# Tuning a nanobody against a four-helix bundle

The target is a four-helix bundle protein from *Crocinitomix*, or possibly one domain of it.

Target sequence: MNLNKALLQSKIETRYHSRELIKAVFIATENFLKADQEQFGPLLRKKALGISSYLTHGTVKSNVEEQKEDFIIVMGELRELLKLITIANHLGYTSDKDKAIVRLGISTLINSLDKLVILLGGFEPKS

The binder is a nanobody with three binding loops, CDR1 to CDR3, numbered sequentially along its chain.

Starting nanobody: QVQLQESGGGLVQAGGSLRLSCAASGNEFGNFAMGWYRQAPGKEREFVAAINVDGITKYADSVKGRFTISRDNAKNTVYLQMNSLKPEDTAVYYCASWFFGYWGQGTQVTVSS

The two are predicted to dock like this:
């Protein structure tokens, strides 16, 4: 498989996983076990939509450094989403099953982004 | 939080071999992609090799065919087997996770002629 085809396939795959994460978050918030007085639902859904938006924006750029900047933002947002779903679960809003599904979606997307960055020419971590 | 610890550096004669290890601890997401970088005195840090959780690898042209990156997911450890070492390979070698911003402290590799 040539590099250009592998890169395109990896970008398509990564965007697919971001959409699956959106679905998992929307299902989890739809299935909340009690009244959402803390407004976790809108917050979680906005975060998931934002992650997909930043990721899609990064994948259409041609400049590798600009892509990496967007993907750094996506990573930070994924860490925040994990924190929020964990808090919501501890407060009794989500079932353990729905939290686990969201967490799996986060992990899957992280691993897909790691593959994409490798195909883009490697790692230059900021300190 | 994640900590990365390199080991396996040292002094070796040209043509020799070394094996570097990078052990990760405290990872909330399990295994993640890892890379090796190196920095010689007076030079910019440069990419050496990377591997993701599925074993997909990438190498800098300067090390291709001589270095092999591998991982043991059960130990959350990544290895860099360095064969046919040259004096030009002398550097501090760092392992890192680009997405998480984690860096190890570095391990010195010195290749004498």
């Amino acid at each position: 498989m040539n590099l250009n085809k592998a890169l395109l396939q990896s970008k398509i795959e990564t965007r697919y996983h971001s959409r699956e994460l959106i679905k998992a978050v929307f299902i989890a918030t739809e299935n909340f076990l009690k009244a959402d007085q803390e407004q976790f639902g809108p917050l979680l859904r906005k975060k998931a939509l934002g992650i997909s938006s930043y990721l899609t924006h990064g994948t259409v750029k041609s400049n590798v450094e600009e892509q990496k900047e967007d993907f750094i933002i996506v990573m930070g947002e994924l860490r925040e989403l994990l924190k929020l779903i964990t808090i919501a679960n501890h407060l009794g809003y989500t079932s353990d099953k729905d939290k686990a599904i969201v967490r799996l979606g986060i992990s899957t997307l992280i691993n897909s982004l790691d593959k994409l960055v490798i195909l883009l020419g490697g790692f230059e971590p900021k300190s | 939080q994640v900590q990365l610890q390199e080991s396996g550096g040292g002094l070796v004669q040209a043509g020799g071999s070394l094996r570097l290890s990078c052990a990760a601890s405290g990872n909330e997401f399990g295994n993640f992609a890892m890379g090796w970088y190196r920095q010689a005195p007076g030079k910019e840090r440069e990419f050496v090799a990377a591997i993701n959780v599925d074993g997909i690898t990438k190498y800098a042209d300067s090390v291709k065919g001589r270095f092999t990156i591998s991982r043991d997911n059960a130990k959350n450890t990544v290895y860099l087997q360095m064969n046919s070492l040259k004096p030009e390979d002398t550097a501090v070698y760092y392992c890192a996770s680009w997405f998480f911003g984690y860096w190890g402290q570095g391990t010195q590799v010195t290749v004498s002629s």

The target site combines helical stretches, from Met75 to Leu82 and Arg103 to Leu119, with a loop from Gly121 to Pro125. All structures and binding outcomes here are model outputs, not measurements. Each step mutates the running best, initially the starting nanobody.

## 1. Position 56, CDR2

Is isoleucine 56 to phenylalanine an improvement?

Yes, a predicted improvement, and it becomes the running best. Isoleucine rests against the target's Lys115, whereas phenylalanine also reaches Ile118 and Leu119. The ring probably covers this nonpolar patch more fully. Nearby, the binder's Lys58 gains contact with Ile118 while Asn52 loses it.

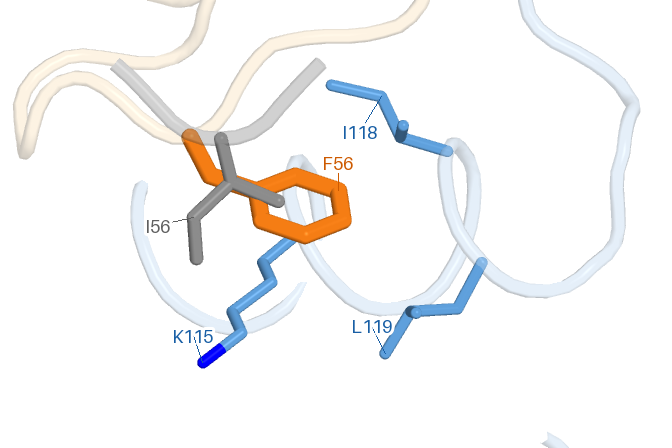
Isoleucine 56 (gray) to phenylalanine (orange), with the target's Lys115, Ile118 and Leu119 in blue. Throughout, dashed lines are the polar contacts of just the one model drawn; the discussion ignores those that don't recur across predictions.

## 2. Position 56, CDR2

What happens to binding with phenylalanine 56 to histidine?

Predicted binding falls sharply, so phenylalanine stays. The variant has no reliable pose to inspect, but a smaller, polar ring plausibly suits the target's Ile118 and Leu119 poorly.

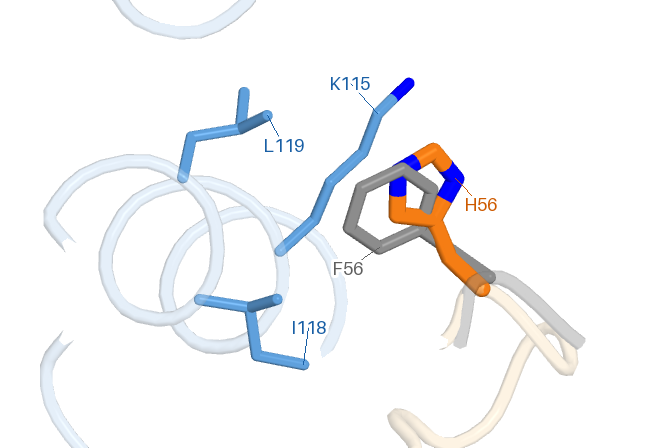
Phenylalanine 56 to histidine, with the target's Lys115, Ile118 and Leu119.

## 3. Position 56, CDR2

Is phenylalanine 56 to tryptophan an improvement or a regression?

A predicted regression, and it is dropped. Both rings meet the target's Lys115, Ile118 and Leu119, so the contacts do not explain the loss. The larger ring may fit less comfortably.

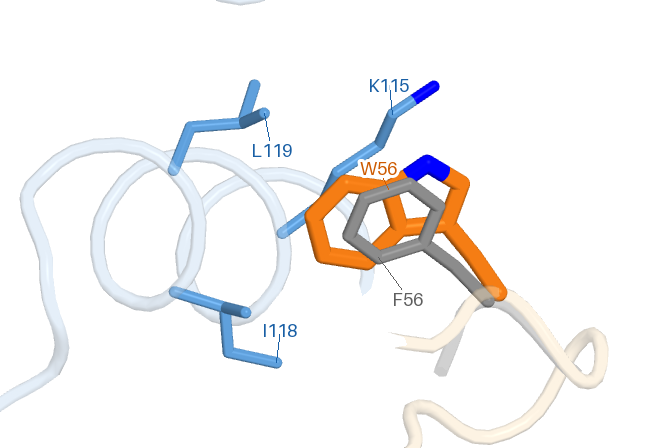
Phenylalanine 56 to tryptophan, with the target's Lys115, Ile118 and Leu119.

## 4. Position 50, CDR2

Does alanine 50 to aspartate gain or lose affinity?

It loses predicted affinity, so alanine remains. Alanine sits against the target's Ile118, which aspartate only grazes, and the binder's Ala96 parts from the target's Pro125. A larger, charged group probably fits this nonpolar spot badly.

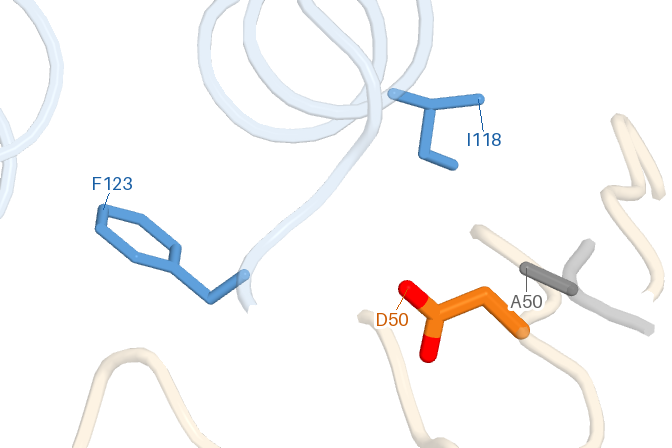
Alanine 50 to aspartate, with the target's Ile118 and Phe123.

## 5. Position 98, CDR3

Does the nanobody bind better with tryptophan 98 to histidine?

No, it is predicted to bind worse, and tryptophan stays. Tryptophan spans the target's Val117, Phe123 and Pro125, while histidine keeps only Phe123 and adds Ile118. The binder's Ala96 also leaves Pro125, although Phe29 reaches the target's Arg103. A broad hydrophobic ring seems better at bridging helix and loop.

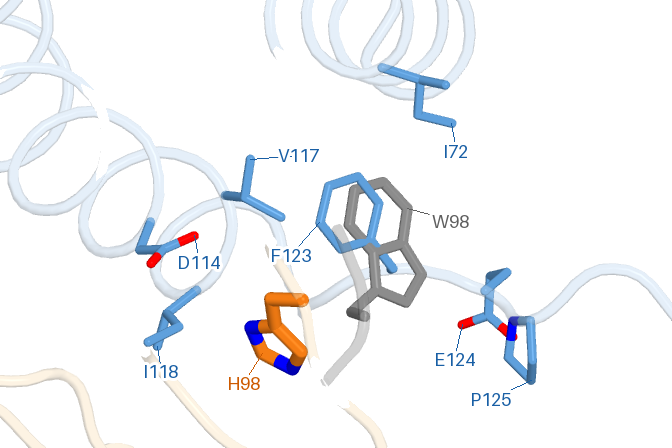
Tryptophan 98 to histidine, with target residues including Val117, Ile118, Phe123 and Pro125.

## 6. Position 29, CDR1

Does phenylalanine 29 to leucine improve on the running best?

No, it is predicted to be on par and is not adopted. Phenylalanine meets the target's Arg79, Leu82, Ile106 and Ile110, but leucine retains only Leu82. The contacts leave unexplained why this costs so little.

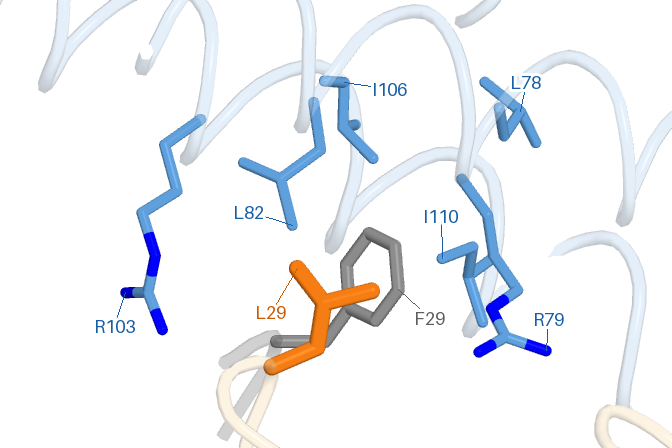
Phenylalanine 29 to leucine, with target residues including Arg79, Leu82, Ile106 and Ile110.

## 7. Position 56, CDR2

How does binding respond to phenylalanine 56 to tyrosine?

Predicted binding decreases, and phenylalanine is kept. Tyrosine adds a hydroxyl to the ring that covers the target's Lys115, Ile118 and Leu119. The model cannot place this variant confidently, so the cause is uncertain.

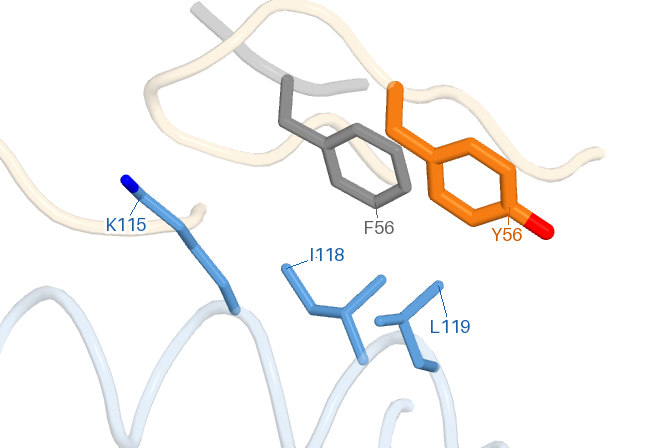
Phenylalanine 56 to tyrosine, with the target's Lys115, Ile118 and Leu119.

## 8. Position 98, CDR3

Is tryptophan 98 to lysine an advance or a regression?

A large predicted regression, so it is discarded. No dependable pose emerges. As with histidine, losing the broad ring over the target's Val117, Phe123 and Pro125 probably hurts, and burying a charge there would add to the cost.

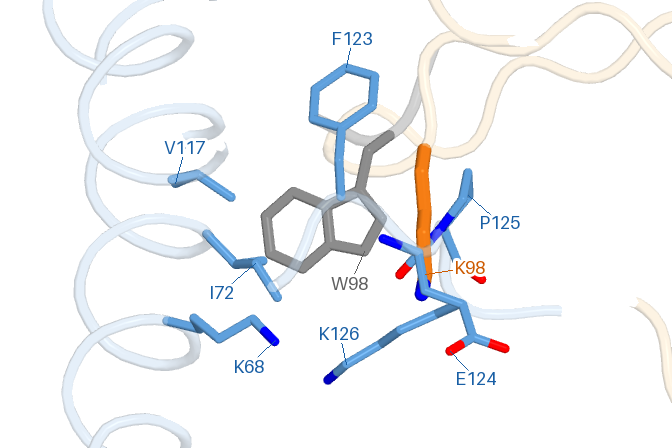
Tryptophan 98 to lysine, laid onto the earlier design's pose, with target residues including Val117, Phe123 and Pro125.

## 9. Position 35, CDR1

Is affinity gained or lost with glycine 35 to arginine?

Predicted affinity is lost, and glycine stays. Glycine has no persistent target contact, whereas arginine forms a salt bridge with the target's Asp114 and a hydrogen bond to its Phe123 backbone. The binder's Glu28 also pairs with Arg103, and its Phe99 meets Leu78.

However, the binder's Ala33 loses its backbone hydrogen bond to Asp114, and its Ala96 leaves Pro125. The new bonds may not repay the cost of accommodating a long, charged side chain.

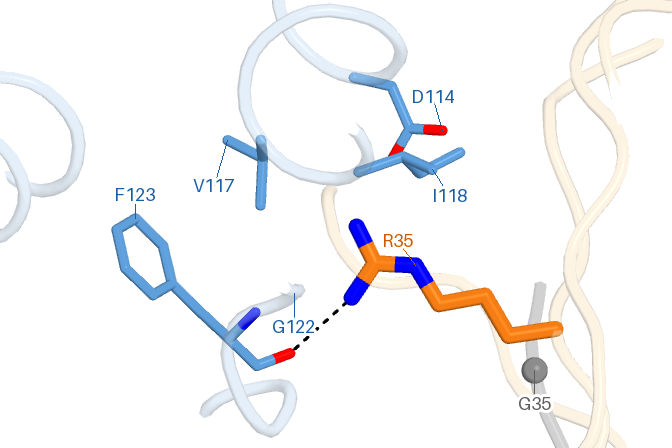
Glycine 35 to arginine, with target residues including Asp114 and Phe123.

## 10. Position 99, CDR3

Is binding better with phenylalanine 99 to methionine?

No, it is predicted to be about the same, so phenylalanine remains. Methionine preserves contact with the target's Met75 and adds Val117, plus a backbone hydrogen bond to Arg79. Either hydrophobic side chain appears to serve.

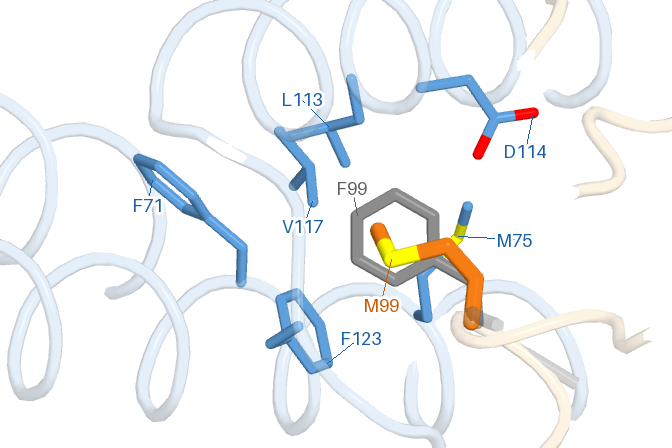
Phenylalanine 99 to methionine, with target residues including Met75 and Val117.

## 11. Position 50, CDR2

Is alanine 50 to methionine an improvement?

No, it is a predicted setback and is dropped. Methionine still lies against the target's Ile118, but the binder's Ala96 loses Pro125, just as with aspartate. Since charged and nonpolar replacements both do worse, limited room is a plausible common cause.

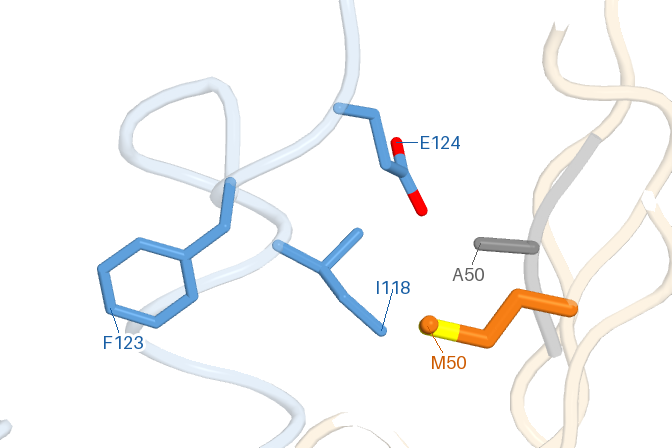
Alanine 50 to methionine, with the target's Ile118, Phe123 and Glu124.

## 12. Position 52, CDR2

What does asparagine 52 to threonine do to binding?

Predicted binding increases, and threonine joins the running best. Asparagine only brushes the target's Asn111, Lys115 and Ile118, while threonine settles against Lys115. Its methyl group may suit the nonpolar stem of that lysine.

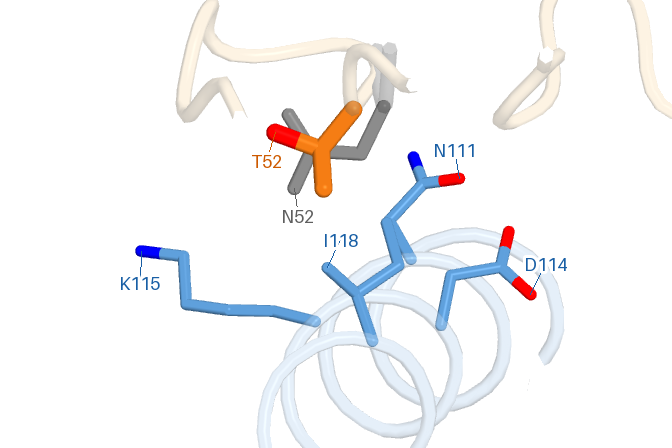
Asparagine 52 to threonine, with the target's Asn111, Asp114, Lys115 and Ile118.

## 13. Position 58, CDR2

Is lysine 58 to glycine an improvement or a regression?

A large predicted improvement, and it is carried forward. Lysine leans on the target's Ile118, which glycine scarcely reaches, and the nanobody shifts its pose. The binder's Phe29 gains the target's Arg103 and Ser107, and its Arg45 forms a salt bridge with Glu124, while its Ala50 loses Phe123. The long, charged lysine may have been obstructing a better overall fit.

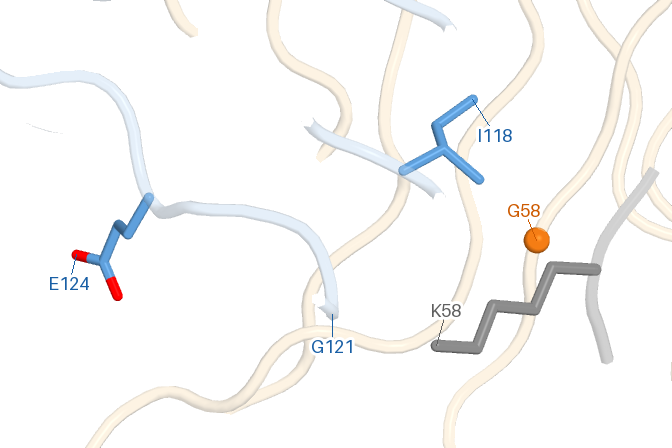
Lysine 58 to glycine, with the target's Ile118, Gly121 and Glu124.

## 14. Position 51, CDR2

Does isoleucine 51 to valine gain or lose affinity?

It loses predicted affinity, so isoleucine stays. Both residues merely skim the target's Ile118. Farther away, the binder's Phe29 loses the target's Ile106, Ser107 and Ile110, although its Ala33 bonds to Asp114 and its Phe47 meets Gly121. Position 51 may act indirectly, by supporting the loops.

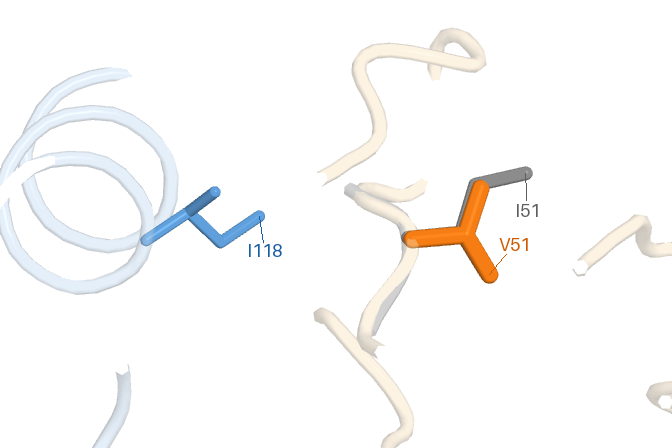
Isoleucine 51 to valine, with the target's Ile118.

## 15. Position 51, CDR2

Does the nanobody bind better with isoleucine 51 to phenylalanine?

No, it is predicted to bind far worse, and the mutation is discarded. Contact with the target's Ile118 remains marginal. The binder's Asp54 gains packing and a backbone hydrogen bond with the target's Asn111, while its Phe29 loses Arg103. These changes hardly explain so large a drop, but isoleucine may fit the nanobody's own interior better than either replacement.

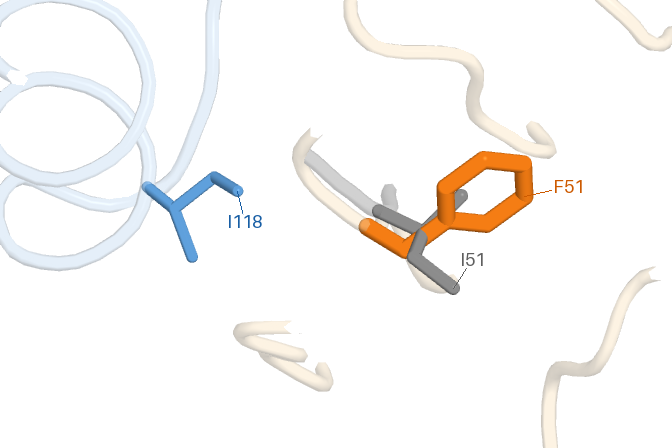
Isoleucine 51 to phenylalanine, with the target's Ile118.

## 16. Position 56, CDR2

Does phenylalanine 56 to leucine improve on the running best?

No, predicted binding is weaker, so phenylalanine remains. Leucine keeps the target's Lys115 and Ile118 but misses Leu119. The binder's Thr52 gains Ile118 and its Ala33 bonds to Asp114, apparently without compensating. Like the original isoleucine, leucine may cover this patch less well than a flat phenyl ring.

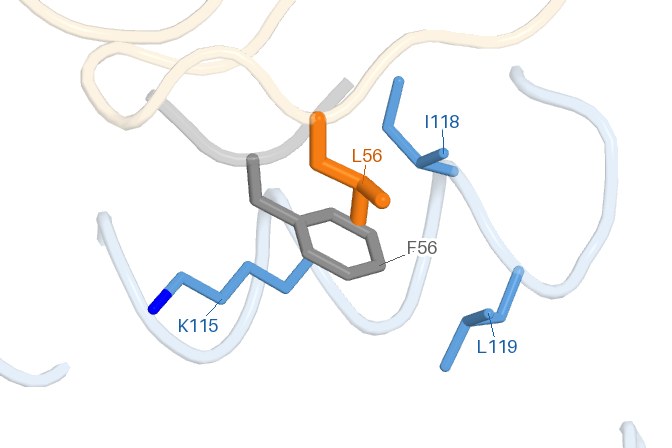
Phenylalanine 56 to leucine, with the target's Lys115, Ile118 and Leu119.

## 17. Position 32, CDR1

What happens to binding with phenylalanine 32 to glycine?

Predicted binding increases, giving a new running best. Phenylalanine has no lasting target contact, and glycine lightly touches the target's Ile110 and Asp114. The neighboring Ala33 gains a backbone hydrogen bond to Asp114, while the binder's Trp103 loses one to the target's Pro125 backbone. Removing the ring may let CDR1 settle closer to the helix.

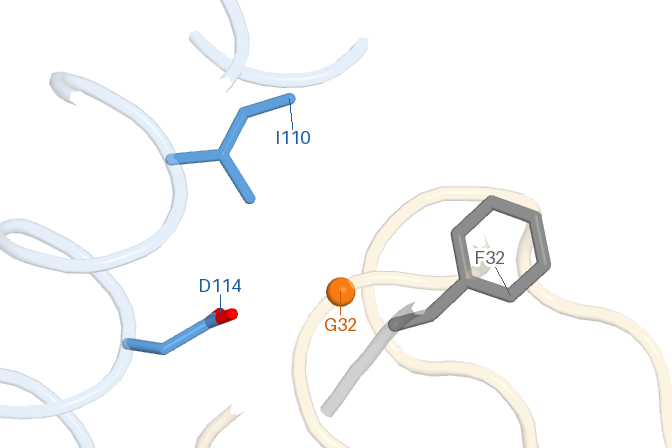
Phenylalanine 32 to glycine, with the target's Ile110 and Asp114.

## 18. Position 56, CDR2

On this running best, is phenylalanine 56 to tyrosine an improvement or a regression?

Neither, as it is predicted to perform on par, and phenylalanine stays. Tyrosine keeps the target's Lys115 and Ile118 but loses Leu119. The binder's Tyr102 gains the target's Ser127 and its Trp103 bonds to the Pro125 backbone, while its Val53 loses a backbone hydrogen bond to Asn111. The same mutation did worse in step 7, so its effect seems to depend on the surrounding design.

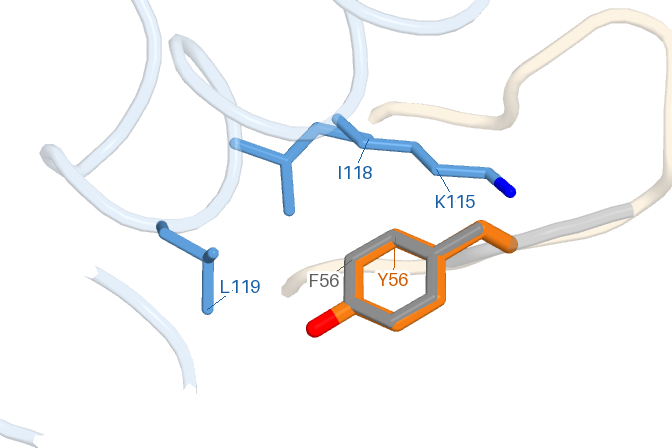
Phenylalanine 56 to tyrosine, with the target's Lys115, Ile118 and Leu119.

## The resulting design

The best design combines isoleucine 56 to phenylalanine, asparagine 52 to threonine, lysine 58 to glycine and phenylalanine 32 to glycine. It is predicted to bind far better than the start, with a confidently modelled interface.

Final nanobody: QVQLQESGGGLVQAGGSLRLSCAASGNEFGNGAMGWYRQAPGKEREFVAAITVDGFTGYADSVKGRFTISRDNAKNTVYLQMNSLKPEDTAVYYCASWFFGYWGQGTQVTVSS

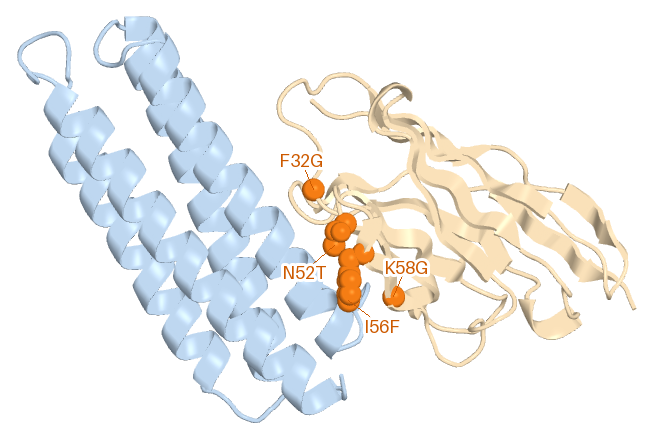
The whole final complex, with the target pale blue, the binder pale orange and the side chains that differ from the start as orange spheres.

## What this target wants

The predictions favor broad hydrophobic coverage from two binder positions: phenylalanine at 56, over the target's Lys115, Ile118 and Leu119, and tryptophan at 98, over Val117, Ile118 and Phe123. The binder's Phe29, near the target's Leu82, Ile106 and Ile110, and Phe99, near Met75 and Leu78, extend that coverage, and they tolerate leucine and methionine respectively.

In the modelled complex, the binder's Ala33 hydrogen-bonds to the target's Asp114, its Asp54 pairs with Lys115, and its framework Tyr37 bonds to the Phe123 backbone. Around these contacts the predictions favor compact residues: glycine at 32, 35 and 58, alanine at 50 and threonine at 52, with isoleucine retained at 51.

They disfavor histidine at 56 or 98, lysine at 98, tryptophan or aliphatic residues at 56, and added bulk at 35, 50 or 51. Extra contacts alone do not ensure stronger predicted binding, and removing a side chain can help more than adding a salt bridge.